# Editing a minibinder against a halobacterial methionine sulfoxide reductase

Target, peptide-methionine (R)-S-oxide reductase from Halobacteria: MSEKSTGGEQTASDEDWREELDEDEYRILRECGTEPRGSSELLDVEGEGVFRCAGCGQELFRTDEKYGSGTGWPSFWAPAEDDAVDTRPDPGIFGERTEVVCSRCEGHLGHVFDDGPEPTGKRYCINGVALEFEGG

Starting binder, 85 residues: QLLAELDIDKKSITKPDKNNKRTAIAYVRINGVRRRIIISARRIGPSGYDEVDFYDENGNKLPFTFEGERVSAEELAKFLAEKLQ

The site spans target strand residues E96, R97, L109, G110, H111, F113, R123, C125 and I126, and loop residues T34, R37, T71, W73, I93, F94, G95, H108, D115 and N127. Every structure and binding effect here is computed rather than measured.

Each candidate edits the parent, the best binder so far. The first parent has no reliably modelled position on the target.

## R22F + P46L + Y49Q

Binder R22, in strand 2, and loop residues P46 and Y49 have no assignable contacts. What do these three edits do?

Prediction: They are expected to destabilize the complex. The binder's placement remains uncertain, so contacts offer no explanation.

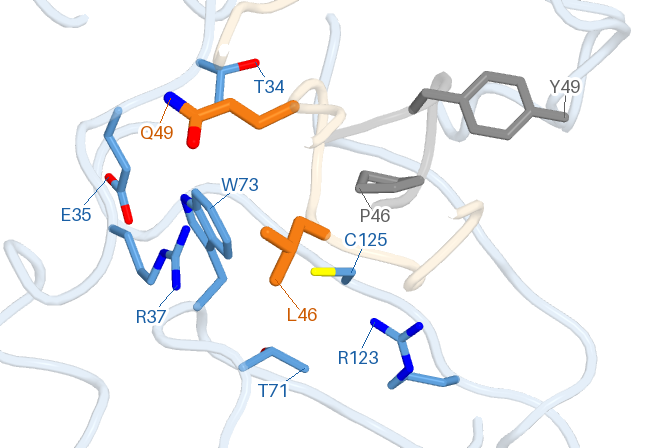
P46L and Y49Q near target T34, R37 and W73, with the old binder overlaid on the new pose, old side chains gray, new ones orange and target residues blue. Here and below, any dashes link polar atoms that lie close in one sampled model; the text counts only contacts that most of the models share.

## I39Y

Binder I39, in strand 3, has no established partner. Does an aromatic side chain matter here?

Prediction: Computed stability is about the same, and the binder is still unplaced. The parent stays.

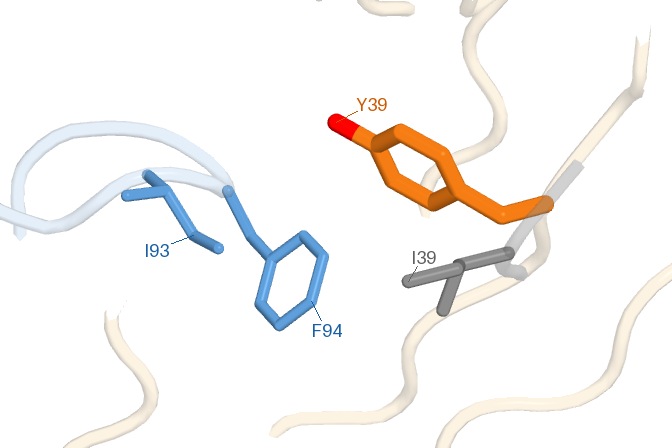
I39Y with target I93 and F94.

## P46F + A73K

Neither binder P46 nor A73, in helix 1, has defined contacts. What follows from adding a ring and a positive charge?

Prediction: The pair is predicted to destabilize the complex. No trustworthy interface emerges to show why.

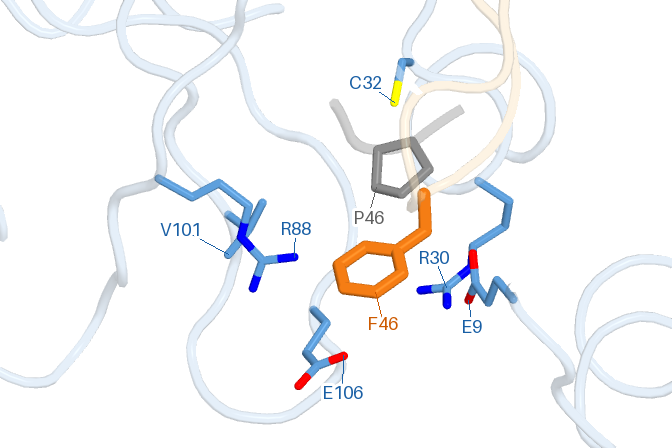
P46F near target R30, C32 and R88, with the old binder overlaid on the new pose.

## P46S

Binder P46 still has no known partner. How does a small, polar, more flexible residue fare?

Prediction: Serine is expected to destabilize the complex, again without a dependable placement. Proline's rigidity may help shape this loop.

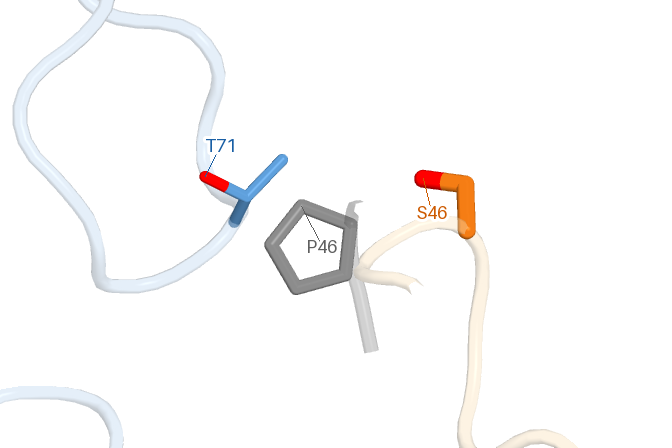
P46S near target T71, with the old binder overlaid on the new pose.

## R43G

Binder R43, in strand 3, has no assignable contacts. What happens without its side chain?

Prediction: This edit is predicted to stabilize the complex greatly, and the candidate becomes the parent. The binder now docks, with the G43 backbone hydrogen-bonded to target R123. Arginine's long, positive side chain probably suited the surroundings of target R97 and R123 poorly.

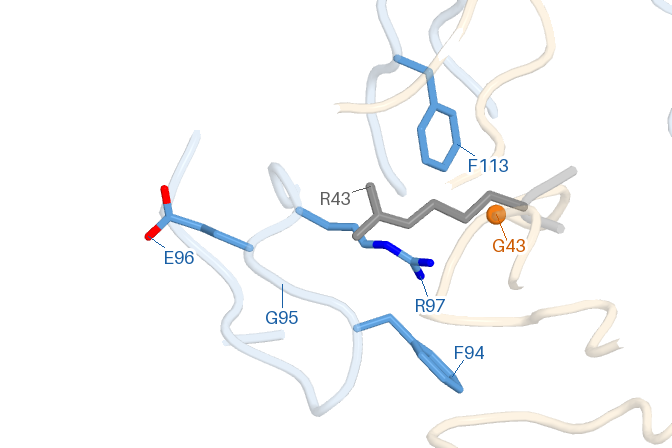
R43G with target F94, R97 and F113.

## R29L + G43E + R70P

Binder R29, in strand 2, has no lasting contact, and G43 bonds to target R123. Binder loop residue R70 bonds to the target's C32 backbone and forms a salt bridge with its D90. What does replacing all three do?

Prediction: The combination is expected to destabilize the complex. E43 lies against target R97 and F113, forming a salt bridge with R97, but loses the R123 bond. Neither L29 nor P70 holds a contact, and binder R22 releases the target's E96 backbone. These losses may outweigh the new charge pair.

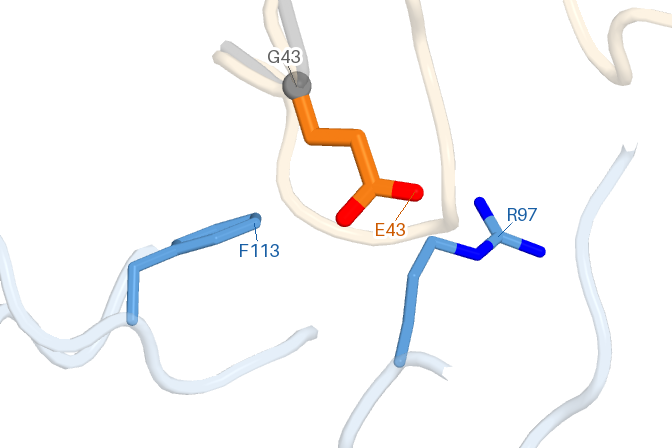
G43E with target R97 and F113.

## G43E + S47G

Binder G43 holds target R123, while loop residue S47 hydrogen-bonds to target T34, H108, N127 and the G33 backbone. How does this pair fare?

Prediction: A destabilized complex is predicted. E43 rests on target F94 without the R123 bond, and G47 makes backbone bonds to target T34 and R97. Binder R42 also nears target R37, so repulsion may contribute.

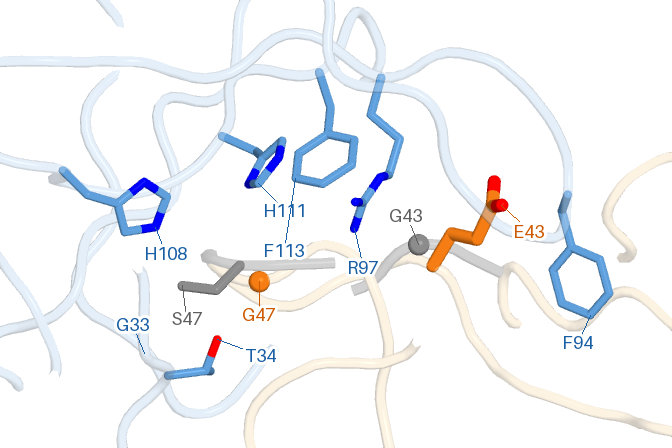
S47G and G43E with target T34, F94, R97 and H108.

## I39A + S47G + Y49H

Binder I39 leans on target F94, S47 has its hydrogen-bond network, and Y49 lies against target W73. What comes of shrinking all three?

Prediction: The edits are predicted to stabilize the complex and are carried forward. A39 still meets target F94, while G47 only grazes target T34 and H111, and H49 brushes target R97. Binder I8 and A24 now reach target F94, and binder I44 reaches target T71. A better overall fit may offset the lost bonds, though no edit is isolated.

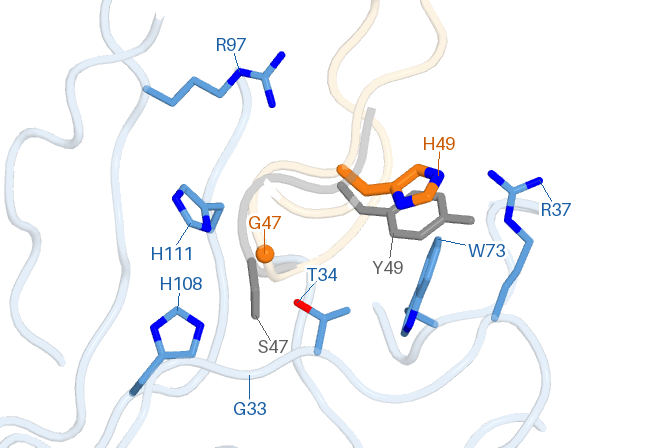
S47G and Y49H with target T34, W73, R97 and H108.

## V28I + G47S + D50S

Binder V28, in strand 2, and D50, in strand 4, lack persistent contacts, and G47 grazes target T34 and H111. What do an isoleucine and two serines bring?

Prediction: Together they are expected to destabilize the complex. S47 regains its network and S50 bonds to target R97, while I28 stays uninvolved. However, binder G43 loses target R123 and binder I44 loses target T71. The added bonds may come at the cost of the loop's seating.

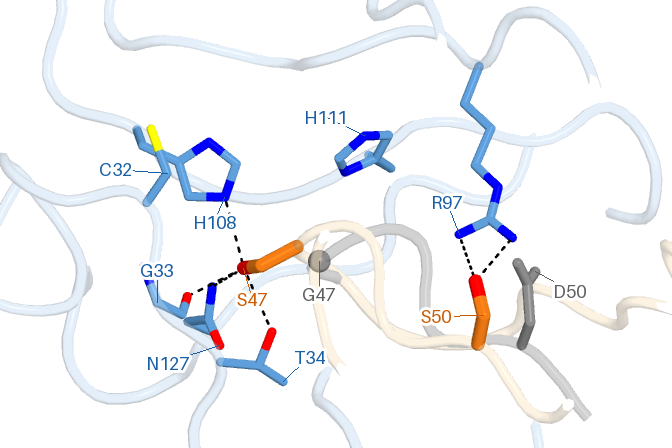
G47S and D50S with target T34, R97, H108 and N127.

## I8L + G43D + G47S + H49Y

Binder I8, in strand 1, touches target F94, and G43 bonds to target R123. Binder G47 and H49 make only glancing contacts. What is the effect of these four edits?

Prediction: The model has them destabilizing the complex. L8 covers target I93 and F94, S47 rebuilds its bonds, and Y49 returns to target W73. D43 pairs with target R97 but gives up the R123 bond, a possible reason the gains fall short.

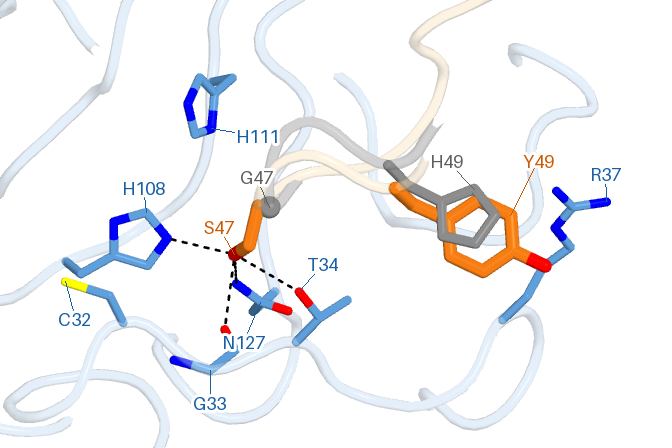
G47S and H49Y with target T34, R37, H108 and N127.

## R22W + A41Y + A73W

Binder R22 lies along target G95 and bonds to the target backbone at F94 and E96. Binder A41, in strand 3, touches target F94, and A73 skims target I93. How do three aromatics fare?

Prediction: Severe destabilization of the complex is predicted, and the binder can no longer be placed reliably. Tryptophan cannot readily replace arginine's hydrogen bonds, and large rings may crowd the spaces the alanines occupied.

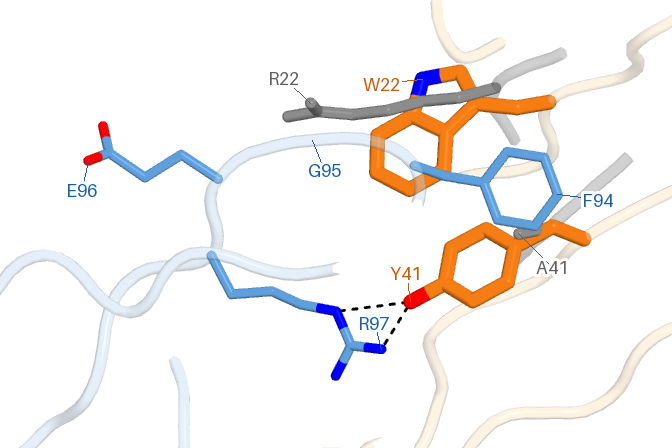
R22W and A41Y with target F94, G95 and E96.

## I8L + G43D + I44Y + G48D

Binder I8 touches target F94, and the G43 and I44 backbones bond to target R123. In the binder's loop, I44 also meets target T71 and W73, and G48 brushes target R97 and H111. What do these replacements do?

Prediction: They are expected to destabilize the complex. L8 adds target I93, and Y44 adds a bond to target R37. D48 pairs with target R97 but approaches the similarly charged target D90. D43 sits against target R97 and F113 without the R123 bond, and binder R22 releases target E96. Repulsion and lost bonds are plausible causes.

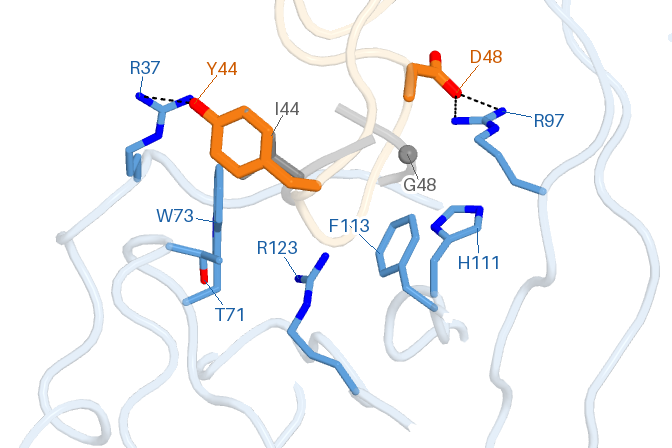
I44Y and G48D with target R37, W73, R97 and R123.

## I8N + P46I

Binder I8 touches target F94. Binder P46 nestles among target T34, W73, C125, I126 and N127, and its backbone bonds to target H111. What happens with asparagine and isoleucine?

Prediction: The complex is predicted to be strongly destabilized, with no dependable docking. Asparagine is a poor partner for a phenyl ring, and isoleucine lacks proline's compact, fixed shape. Either could be responsible.

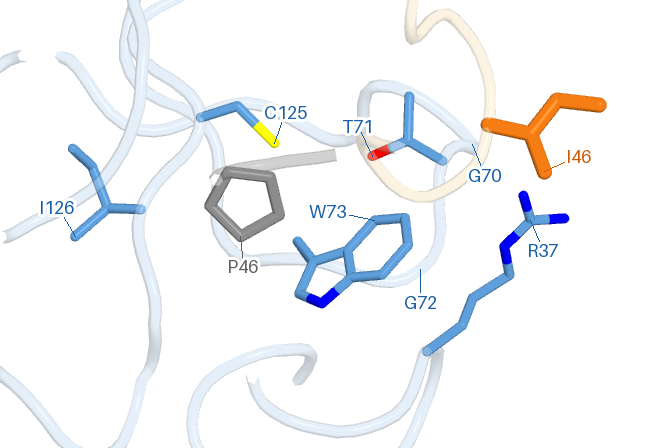
P46I near target W73, C125 and I126, with the candidate overlaid on the parent's pose.

## V28I + G43E + H49Y + D50Y

Binder V28 and D50 have no lasting partners, G43 bonds to target R123, and H49 brushes target R97. How do four larger residues fare?

Prediction: This candidate is expected to stabilize the complex and becomes the parent. E43 lies against target R97 and F113 and forms the R97 salt bridge while keeping the R123 backbone bond, unlike the earlier acids here. Y49 meets target R37 and W73, Y50 covers target I93 and F94, and I28 stays uninvolved. The retained bond and added aromatic packing probably help, but their shares are unknown.

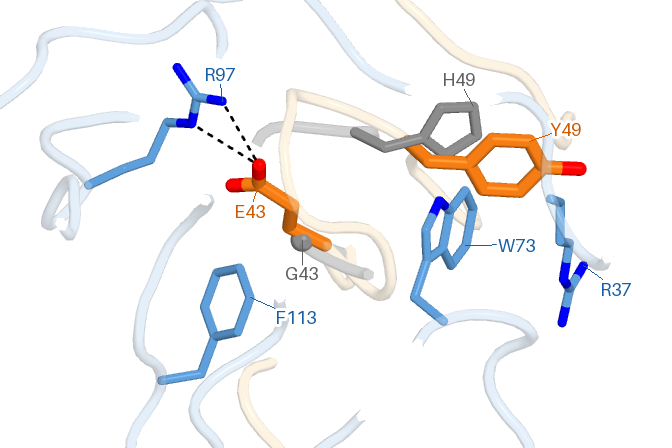
G43E and H49Y with target R37, W73, R97 and F113.

## R29L + R70P

Binder R29 has no lasting contact, and R70 now only skims target G33. What does replacing both do in this parent?

Prediction: The pair is predicted to stabilize the complex and is kept. L29 remains uninvolved and P70 just brushes target I93, so contacts do not explain the gain. Unlike in the earlier candidate with these edits, R70 has no bonds to the target to lose.

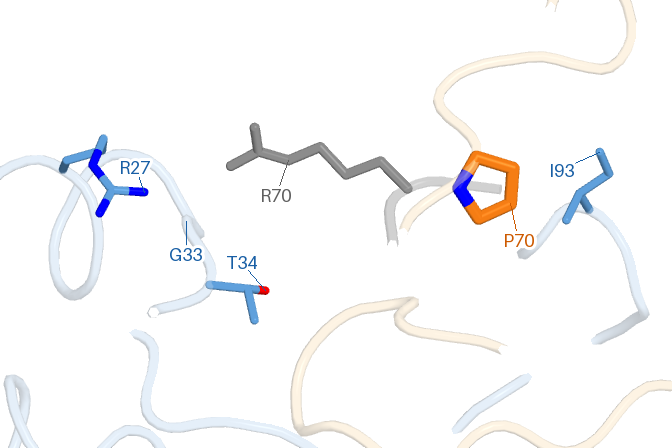
R70P with target G33, T34 and I93.

## A41L + E43Q

Binder A41 touches target F94, while E43 contacts target F113, pairs with target R97 and bonds to target R123. What do a larger hydrophobe and a neutral amide do?

Prediction: They are expected to destabilize the complex sharply. Q43 still touches target R97 and F113 but loses both the salt bridge and the backbone bond. L41 meets target F94, while binder V52 leaves it. Lost charge and crowding may both contribute.

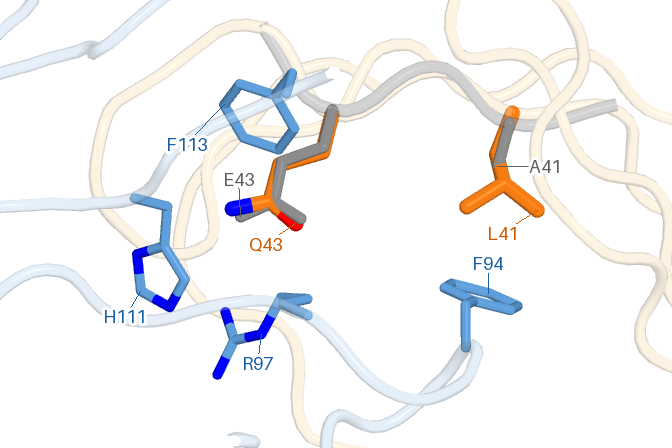
E43Q and A41L with target F94, R97 and F113.

## The resulting design

The best design carries V28I + R29L + I39A + R43E + S47G + D50Y + R70P. Its interface is confidently modelled, and it is predicted to form a far more stable complex than the starting binder.

Final binder: QLLAELDIDKKSITKPDKNNKRTAIAYILINGVRRRIIASAREIGPGGYYEVDFYDENGNKLPFTFEGEPVSAEELAKFLAEKLQ

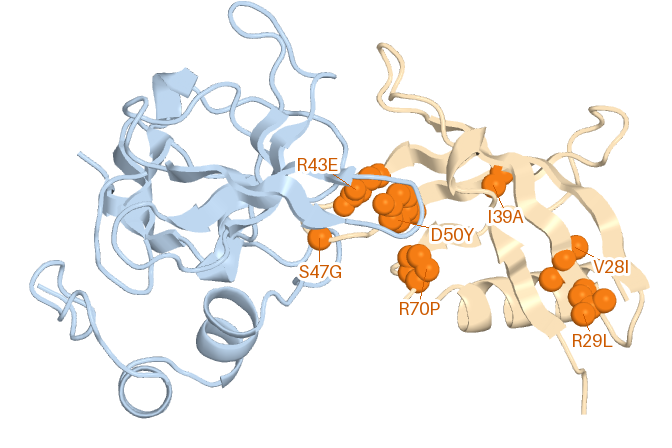
The whole final complex, with the target pale blue, the binder pale orange and side chains that differ from the start as orange spheres.

## What this target wants from a binder

The predictions favor a compact loop seated against target W73 and H111. Binder P46 fills this pocket, flanked by I44 and Y49 on target W73. Glycine is favored at 47, although serine makes more hydrogen bonds.

At binder position 43, they favor glycine over arginine, the one gain traced to a single edit. Glutamate paired with target R97 also suits, apparently provided the backbone still bonds to target R123. Every docked candidate that loses this bond is predicted to be less stable than its parent.

Around target I93 and F94, they favor hydrophobic cover from binder I8, I13, A41, Y50, V52 and L76. Binder R22 holds the adjacent target backbone. Binder R42 and E67, neither edited, form salt bridges with target D115 and R37, respectively.

The predictions argue against arginine at binder position 43 and against replacing P46. With less certainty, since these edits come in groups, they also disfavor aromatics at 22, bulk at 41, a polar residue at 8, and aspartate or glutamine at 43.